Interviewer: How does a helical minibinder hold on to a β-sheet surface where hydrophobic side chains lie among charged groups and exposed backbone?

Designer: It has to cover the greasy parts while compensating the polar groups it takes out of water. That is the problem posed by this site on a two-component sensor kinase from Mycobacterium. All the structures here, and all verdicts on whether an edit helps, harms or preserves binding, are computed rather than measured.

Interviewer: The target sequence is: MLEQVGLGPAVKQLAASTAQRSGIKISTDIDYPIRSGIDPIVFGVVRELLSNVVRHSGATTASVRLGITDEKCVLDVADDGVGVTGDTMARRLGEGHIGLASHRARVDAAGGVLVFLATPRGTHVCVELPLKR

The starting binder, our first baseline, is: MTIEEFKRAIEEAIKEIEESDDPYEAFQKTYPRLQELAARALEDDEDDPELRRALAREMIRLYREYMRIVRERKRERRRQ

Modelled complex:
């Protein structure tokens, strides 16, 4: 699928199927009309983040934004579920938050960055990855 | 708190990490405080996705600069 339709349509389809299975309203804002060598990394991150929204957040809504800015892929996944405090987030990052730690390592190895933004309501994960062939 | 005030806090955190003898320890002290500041800014402006994204991009900038500092110090140690 990813190789056949590209990352943008694949993420849109993943968000739609996740919403149907879970009952969570998932909005998408996707503007990624290219193919890049980082696409499998980004798709894996989106899949893990949406899985976490379904399993762990108690969210009723989530959003996925995928675009290109300054020759970088920019991904934002946010939900309205349970949030975490800044102290708790820092501890979990230091302790290797298992599900995201492996994806962050893949993002880091590709020259990108993955961060959480702890919020009073929900979670926001932001990823930037430089585009490559 | 405004995005400009948060950007200044990020700049100060980057300086603290760069001037520290132990950038990992400095990062571990400053990152949770910045997360708390970001959370407070969002309490004032609930459901502002542009502010949320701007704050997240600043946290990305901090992490990227932290990694640059760590890598630069590793290269310096190898040259000794």
């Amino acid at each position: 699928m990813l190789e056949q339709v590209g990352l943008g349509p694949a993420v849109k389809q993943l968000a739609a199927s996740t919403a149907q299975r879970s009952g969570i309203k998932i909005s998408t804002d996707i503007d990624y009309p290219i193919r890049s060598g980082i696409d499998p990394i980004v798709f894996g991150v989106v899949r893990e983040l949406l899985s976490n929204v379904v399993r762990h957040s108690g969210a009723t809504t989530a959003s996925v934004r995928l675009g290109i800015t300054d020759e970088k892929c920019v991904l934002d996944v946010a939900d309205d579920g349970v949030g975490v405090t800044g102290d708790t987030m820092a501890r979990r990052l230091g302790e290797g938050h298992i599900g995201l730690a492996s994806h962050r390592a893949r993002v880091d190895a590709a020259g990108g960055v993955l961060v959480f933004l702890a919020t009073p309501r929900g979670t926001h994960v932001c990823v930037e990855l430089p585009l490559k062939r | 708190m405004t995005i400009e005030e948060f950007k200044r806090a990020i700049e100060e955190a980057i300086k603290e990490i760069e001037e520290s003898d132990d950038p990992y320890e400095a990062f571990q002290k400053t990152y949770p405080r910045l997360q708390e500041l970001a959370a407070r800014a969002l309490e004032d402006d609930e459901d502002d996705p542009e502010l949320r994204r701007a704050l997240a991009r600043e946290m990305i900038r901090l992490y990227r600069e932290y990694m640059r500092i760590v890598r630069e110090r590793k290269r310096e140690r190898r040259r000794q």

Each design is compared with the baseline, the best so far. In the binder's helix 3, Arg52 lies against target His124. What does Arg52→Tyr do?

Designer: It scores far below the baseline. No reliable binding arrangement emerges, so contacts cannot explain the result. Possibly a rigid ring fits poorly where arginine can bend.

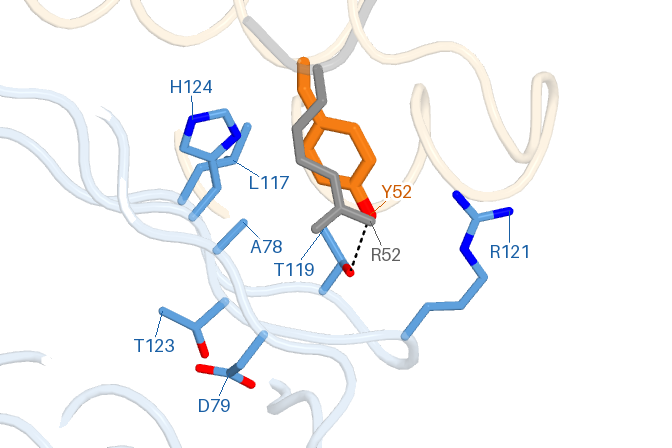
Arg52→Tyr near target Leu117, Thr119 and His124, with the old side chain gray, the new one orange and target residues blue. In every panel, a dashed line is a polar contact in that particular model; only those that persist from model to model count as bonds in the text.

Interviewer: Binder Ala38, in helix 2, grazes target Leu117, while Ile60, in helix 3, covers target Val113, Val115, Cys126 and Glu128. What about Ala38→Tyr/Ile60→Ser?

Designer: Predicted binding is greatly reduced, and the binder's placement becomes uncertain. Serine may leave the hydrophobic patch uncovered, or tyrosine may crowd the interface, but the two effects cannot be separated.

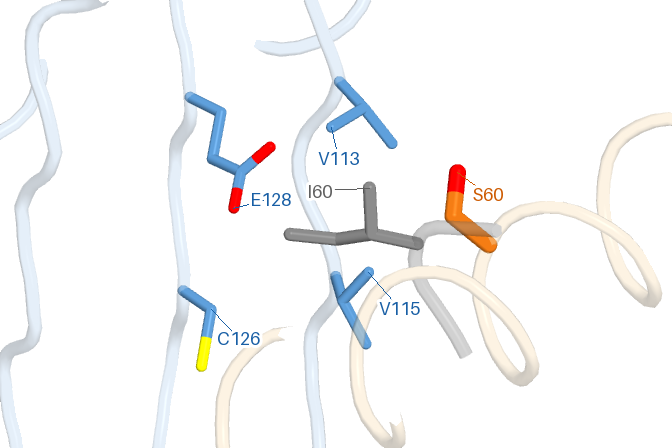
Ile60→Ser beside target Val113, Val115, Cys126 and Glu128.

Interviewer: Glu43 in binder helix 2 rests on Pro120 in a target loop. How does Glu43→His fare?

Designer: Predicted binding is essentially unchanged, so glutamate stays. Histidine finds no lasting contact, which suggests that this position's touch on the proline contributes little.

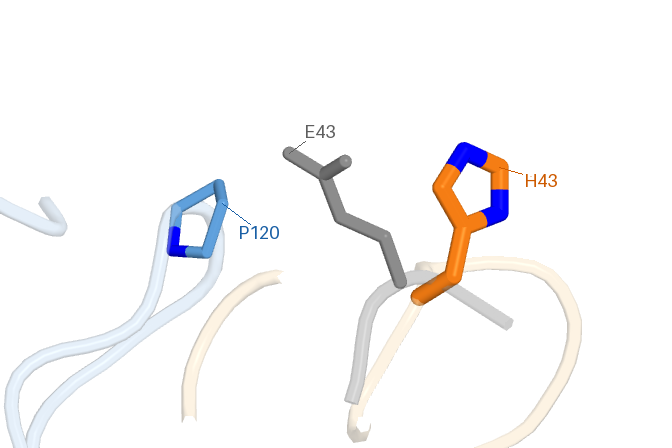
Glu43→His next to target Pro120.

Interviewer: And Leu55→Phe, where the helix 3 leucine meets target Leu117?

Designer: That is computed to be unfavorable, and no dependable pose is found. Both side chains are hydrophobic, so the trouble may be the ring's size or shape.

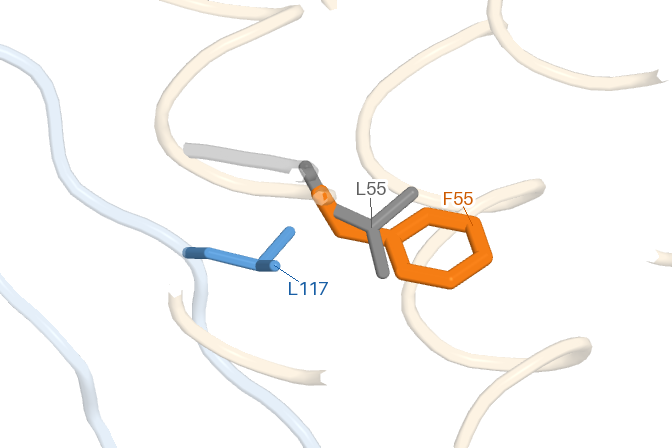
Leu55→Phe opposite target Leu117.

Interviewer: Its binder neighbor Ala56 touches target Cys126. What happens with Ala56→Ile?

Designer: It is predicted to stabilize the complex and becomes the baseline. Isoleucine reaches target Leu117 and His124 as well as Cys126, probably filling space over the sheet that a methyl group leaves empty. Binder Met59 also settles against target Val115, although binder Leu42 and Arg53 lose some packing.

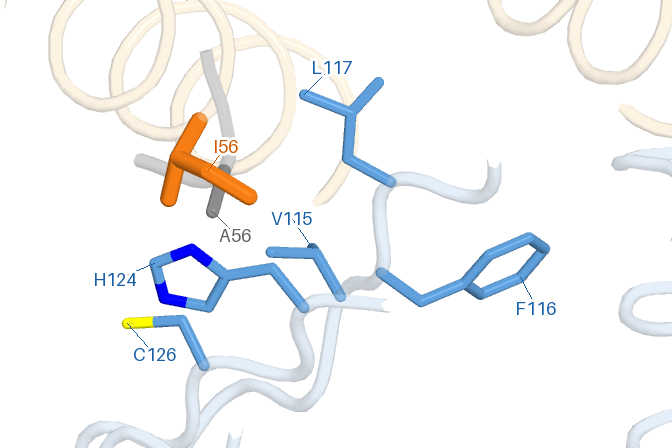
Ala56→Ile among target Val115, Leu117, His124 and Cys126.

Interviewer: Back in helix 2, Ala39 sits against target Thr119. What of Ala39→Lys?

Designer: It is expected to enhance affinity, and joins Ile56 in the baseline. Lysine lies along target Thr119 and Pro120 with no salt bridge, so its hydrocarbon stem may matter more than its charge. Nearby, binder Leu42 meets target Pro120, and binder Arg52 gains contact with target Thr119 and a hydrogen bond to His124.

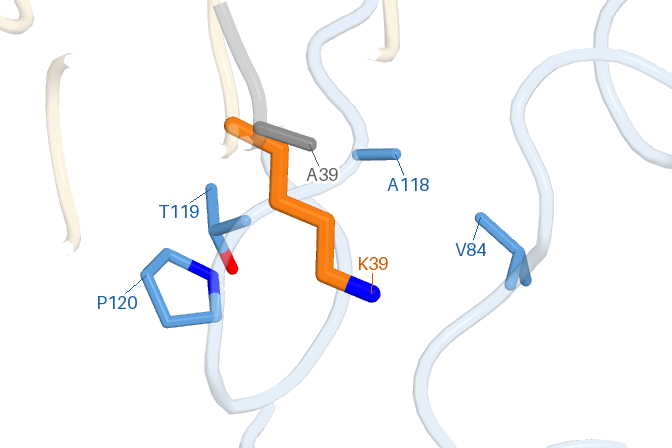
Ala39→Lys alongside target Ala118, Thr119 and Pro120.

Interviewer: Tyr31, also in helix 2, contacts target Ala90 and Phe116. What does Tyr31→Phe change?

Designer: It scores about level with the baseline and is not kept. The ring still meets target Phe116, though no longer Ala90, so the hydroxyl appears dispensable in this setting.

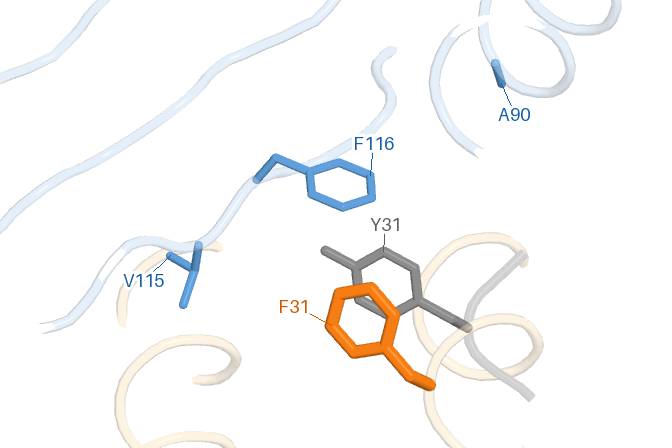
Tyr31→Phe near target Ala90 and Phe116.

Interviewer: A turn earlier, binder Gln28 leans on target Gly94. How about Gln28→Met?

Designer: The edit is computed to be roughly neutral, and glutamine stays. Methionine only brushes target Glu95, and binder Met59 slips off target Val115. There seems to be little here for a greasier side chain to bury.

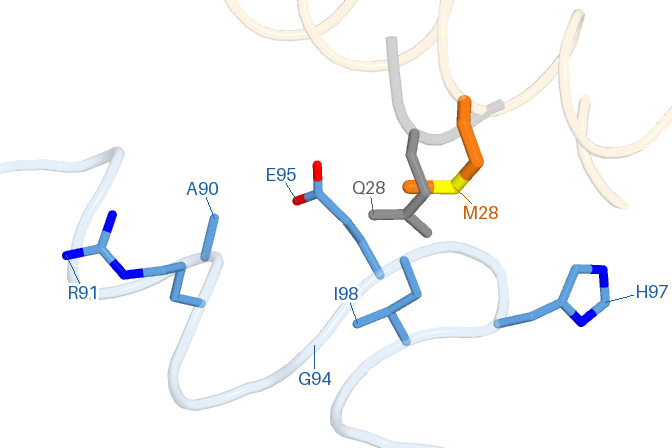
Gln28→Met near target Gly94 and Glu95.

Interviewer: Gln35 in helix 2 touches target Gly86 and Phe116 and hydrogen-bonds to the backbone of Phe116 and Ala118. Binder Arg52 now engages target Thr119 and His124. What does Gln35→Asn/Arg52→Tyr give?

Designer: The pair is predicted to destabilize the complex strongly. Asparagine keeps both backbone bonds, and tyrosine hydrogen-bonds to target His124 while trading Thr119 for Leu117. However, binder Arg53 loses its salt bridge to target Asp76, and binder Leu55 and Met59 lose their hold on the sheet. Tyrosine is the likelier culprit, given its earlier result alone.

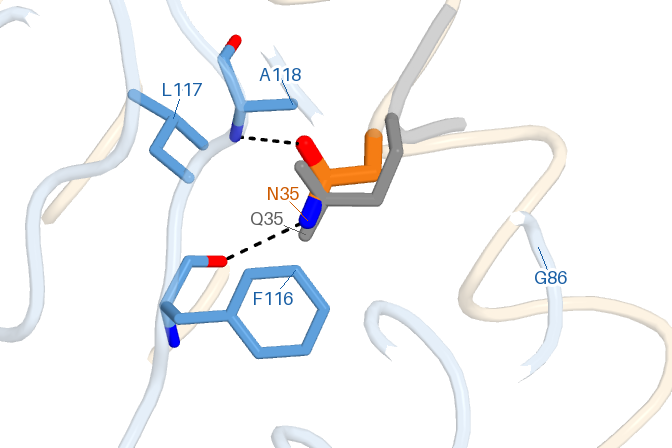
Gln35→Asn beside target Gly86, Phe116, Leu117 and Ala118.

Interviewer: And Gln35→Asn/Ile60→Val? In the baseline, the glutamine makes those backbone bonds and the isoleucine spans target Val113, Val115 and Glu128.

Designer: Predicted binding is about the same, so neither edit is adopted. Asparagine again bonds to the backbone and touches target Leu117, and binder Tyr31 gains a backbone bond to target Phe116. Valine reaches only target Val113. A gain may offset a loss, or both edits may simply be tolerated.

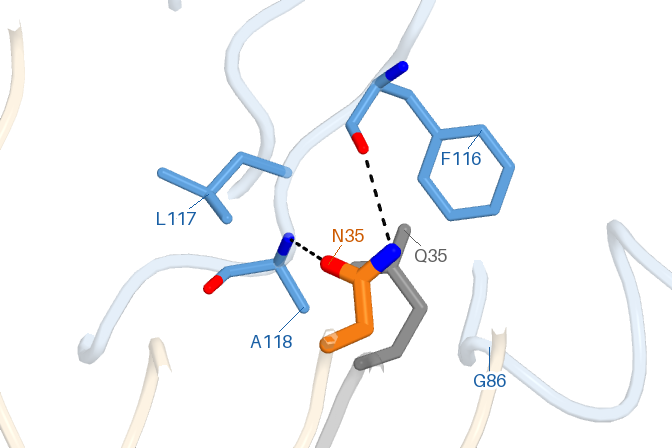
Gln35→Asn with target Gly86 and the strand from Phe116 to Ala118.

Interviewer: Tyr63 in helix 3 lies against target Arg104, Asp108 and Val113, hydrogen-bonding to the aspartate. What follows from Tyr63→Gln?

Designer: Little change in affinity is expected, and tyrosine stays. Glutamine contacts target Val113 and Val115 without the bond to Asp108, which implies that neither that bond nor the ring is essential.

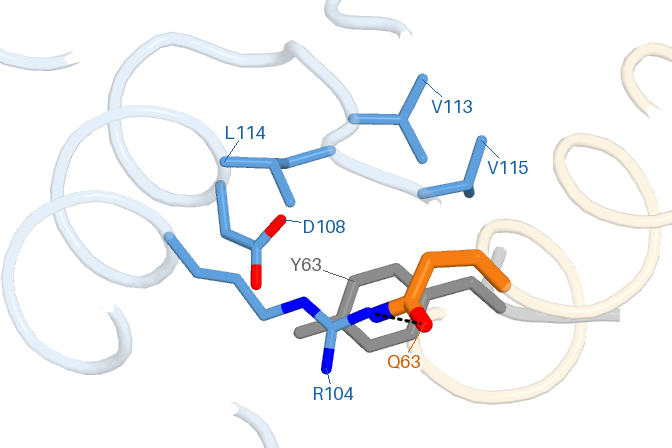
Tyr63→Gln among target Arg104, Asp108, Val113 and Val115.

Interviewer: Consider Leu55→Met/Ile60→Val, which replaces the leucine on target Leu117 and the isoleucine over target Val113, Val115 and Glu128.

Designer: This design scores far below the baseline. Methionine hardly reaches target Leu117, while valine keeps the two target valines but not Glu128. Binder Lys39 also leaves target Pro120, and binder Arg53 loses its salt bridge. Since valine is tolerated alongside Asn35, and phenylalanine at 55 is also unfavorable, losing leucine's shape is the likelier cause, though methionine is not tested alone.

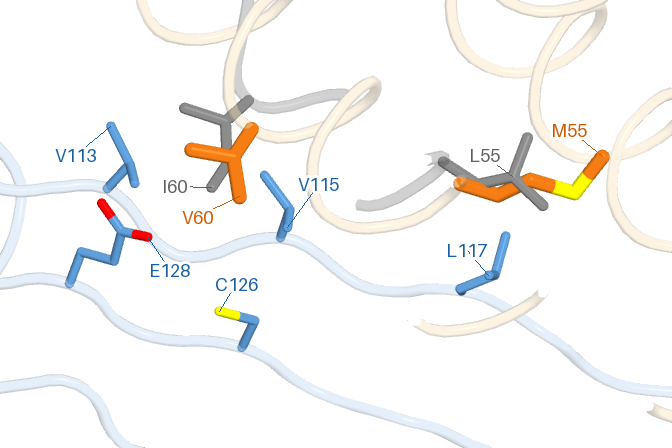
Leu55→Met/Ile60→Val facing target Val113, Val115, Leu117, Cys126 and Glu128.

Interviewer: What about Gln35→Trp, at the glutamine that bonds to the backbone of target Phe116 and Ala118?

Designer: It is expected to reduce affinity sharply, and the binder cannot be placed with confidence. An amide can both donate and accept hydrogen bonds, which suits exposed strand backbone. Tryptophan's ring nitrogen only donates, and its bulk probably does not fit.

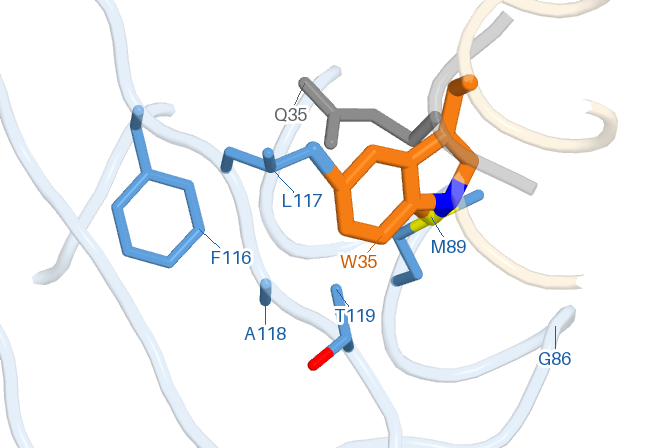
Gln35→Trp near target Gly86, Met89, Phe116 and Ala118.

Interviewer: Binder Tyr63 bonds to target Asp108, and its neighbor Arg64 rests on target Val113. How does Tyr63→Phe/Arg64→Thr do?

Designer: It is computed to be highly unfavorable, with no trustworthy structure to inspect. Phenylalanine may put a nonpolar ring against charged groups, while threonine is short and a weaker helix former. Either could be responsible.

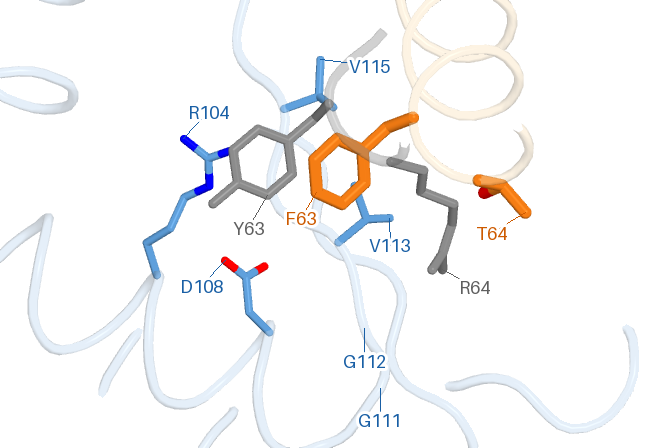
Tyr63→Phe/Arg64→Thr near target Arg104, Asp108, Gly111 and Val113.

Interviewer: And Arg52→Ala/Tyr63→Phe, at the residues that hydrogen-bond to target His124 and Asp108, respectively?

Designer: Predicted binding is again greatly reduced, and the pose is unresolved. Alanine presumably cannot reach arginine's partners. Phe63 is common to this design and the previous one, but never appears alone, so its share is unknown.

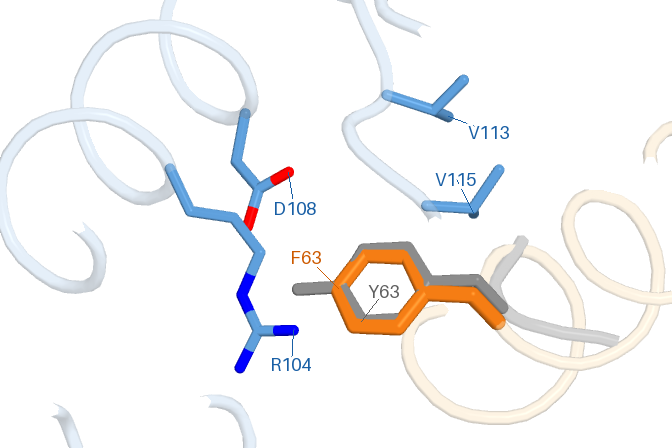
Tyr63→Phe laid onto the baseline's pose, near target Arg104, Asp108, Val113 and Val115.

Interviewer: Met67 in helix 3 only skims target Asp108, while binder Gln35 holds the backbone of target Phe116 and Ala118. What does Gln35→Asn/Met67→Gln do?

Designer: Predicted binding is improved, and both edits enter the baseline. Gln67 hydrogen-bonds to target Asp108 and the backbone of Gly112. Asn35 keeps its backbone bonds and adds contact with target Leu117. Binder Tyr31 and Arg64 gain bonds to the target backbone at Phe116 and Gly111, respectively. A wider polar network plausibly explains the gain, but neither edit can take sole credit.

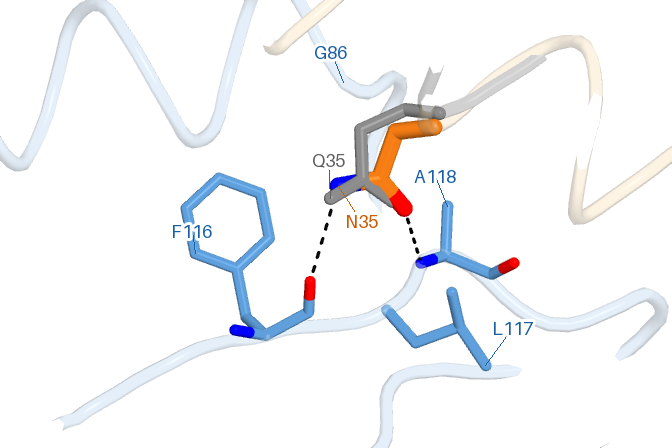
Gln35→Asn facing target Gly86, Phe116, Leu117 and Ala118.

Interviewer: Glu36 in helix 2 makes glancing contact with target Thr85 and Gly86. What about Glu36→Met?

Designer: It scores close to the baseline and is left out. Methionine finds no consistent partner, and binder Pro32 loses contact with target Asp87. The position seems peripheral.

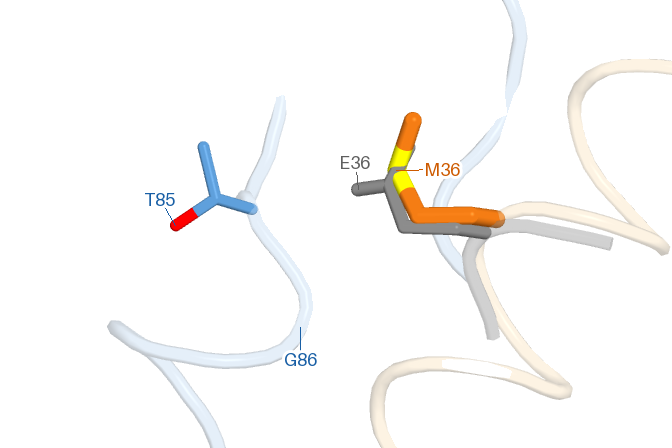
Glu36→Met near target Thr85 and Gly86.

Interviewer: Asp47, in the loop between binder helices 2 and 3, now touches target Pro120. What does Asp47→Phe do?

Designer: It is predicted to destabilize the complex, so aspartate stays. The ring makes only faint contact with target Pro120 and Arg121. It probably remains largely exposed, where a small polar residue better suits both the water and the loop.

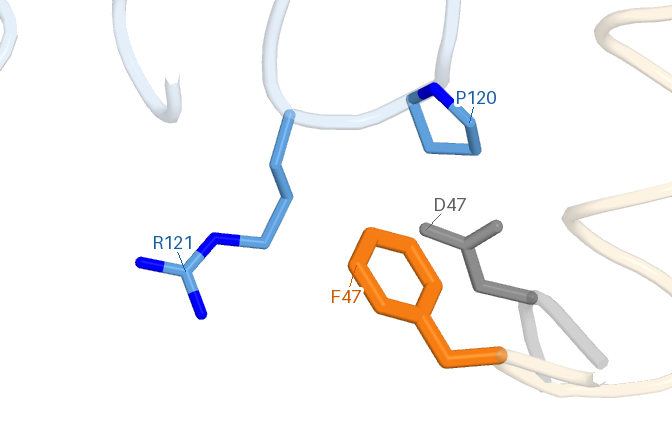
Asp47→Phe beside target Pro120 and Arg121.

Interviewer: Which design comes out best overall?

Designer: The one carrying Gln35→Asn/Ala39→Lys/Ala56→Ile/Met67→Gln. It scores far above the start, and its interface is predicted with confidence. Its sequence is: MTIEEFKRAIEEAIKEIEESDDPYEAFQKTYPRLNELAKRALEDDEDDPELRRALIREMIRLYREYQRIVRERKRERRRQ

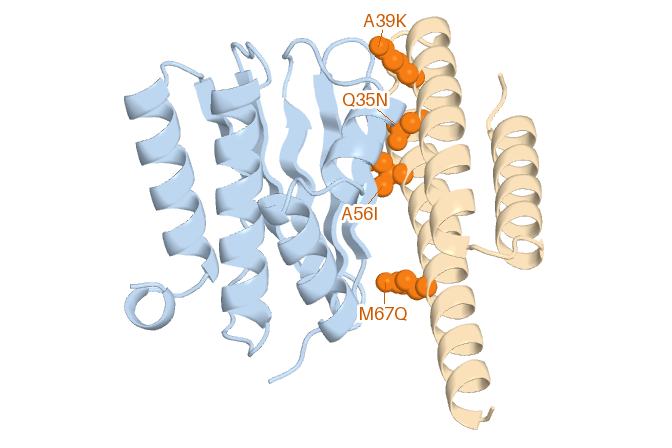
The whole final complex, with the target pale blue, the binder pale orange and side chains that differ from the start as orange spheres.

Interviewer: So what does this target want from a binder?

Designer: The predictions favor a fitted aliphatic center flanked by hydrogen bonds. On binder helix 3, Leu55, Ile56, Met59 and Ile60 cover the target sheet around Val113, Val115, Leu117 and Cys126. Isoleucine is preferred to alanine at 56, as is lysine at 39, where it lies along the target's Thr119 and Pro120.

Around that center, they favor amides together at binder positions 35 and 67, one for the backbone of target Phe116 and Ala118, the other for target Asp108 and Gly112. They also favor keeping binder Arg52 against target His124. Binder position 63 accepts tyrosine or glutamine, and the edits at 28, 31, 36 and 43 make little difference.

They disfavor aromatic replacements at binder positions 35, 47, 52 and 55. On the less direct evidence of paired edits, be wary too of Tyr38, Ala52, Met55, Ser60, Phe63 and Thr64 in the binder. Added bulk appears to help only where its shape matches the space the target offers.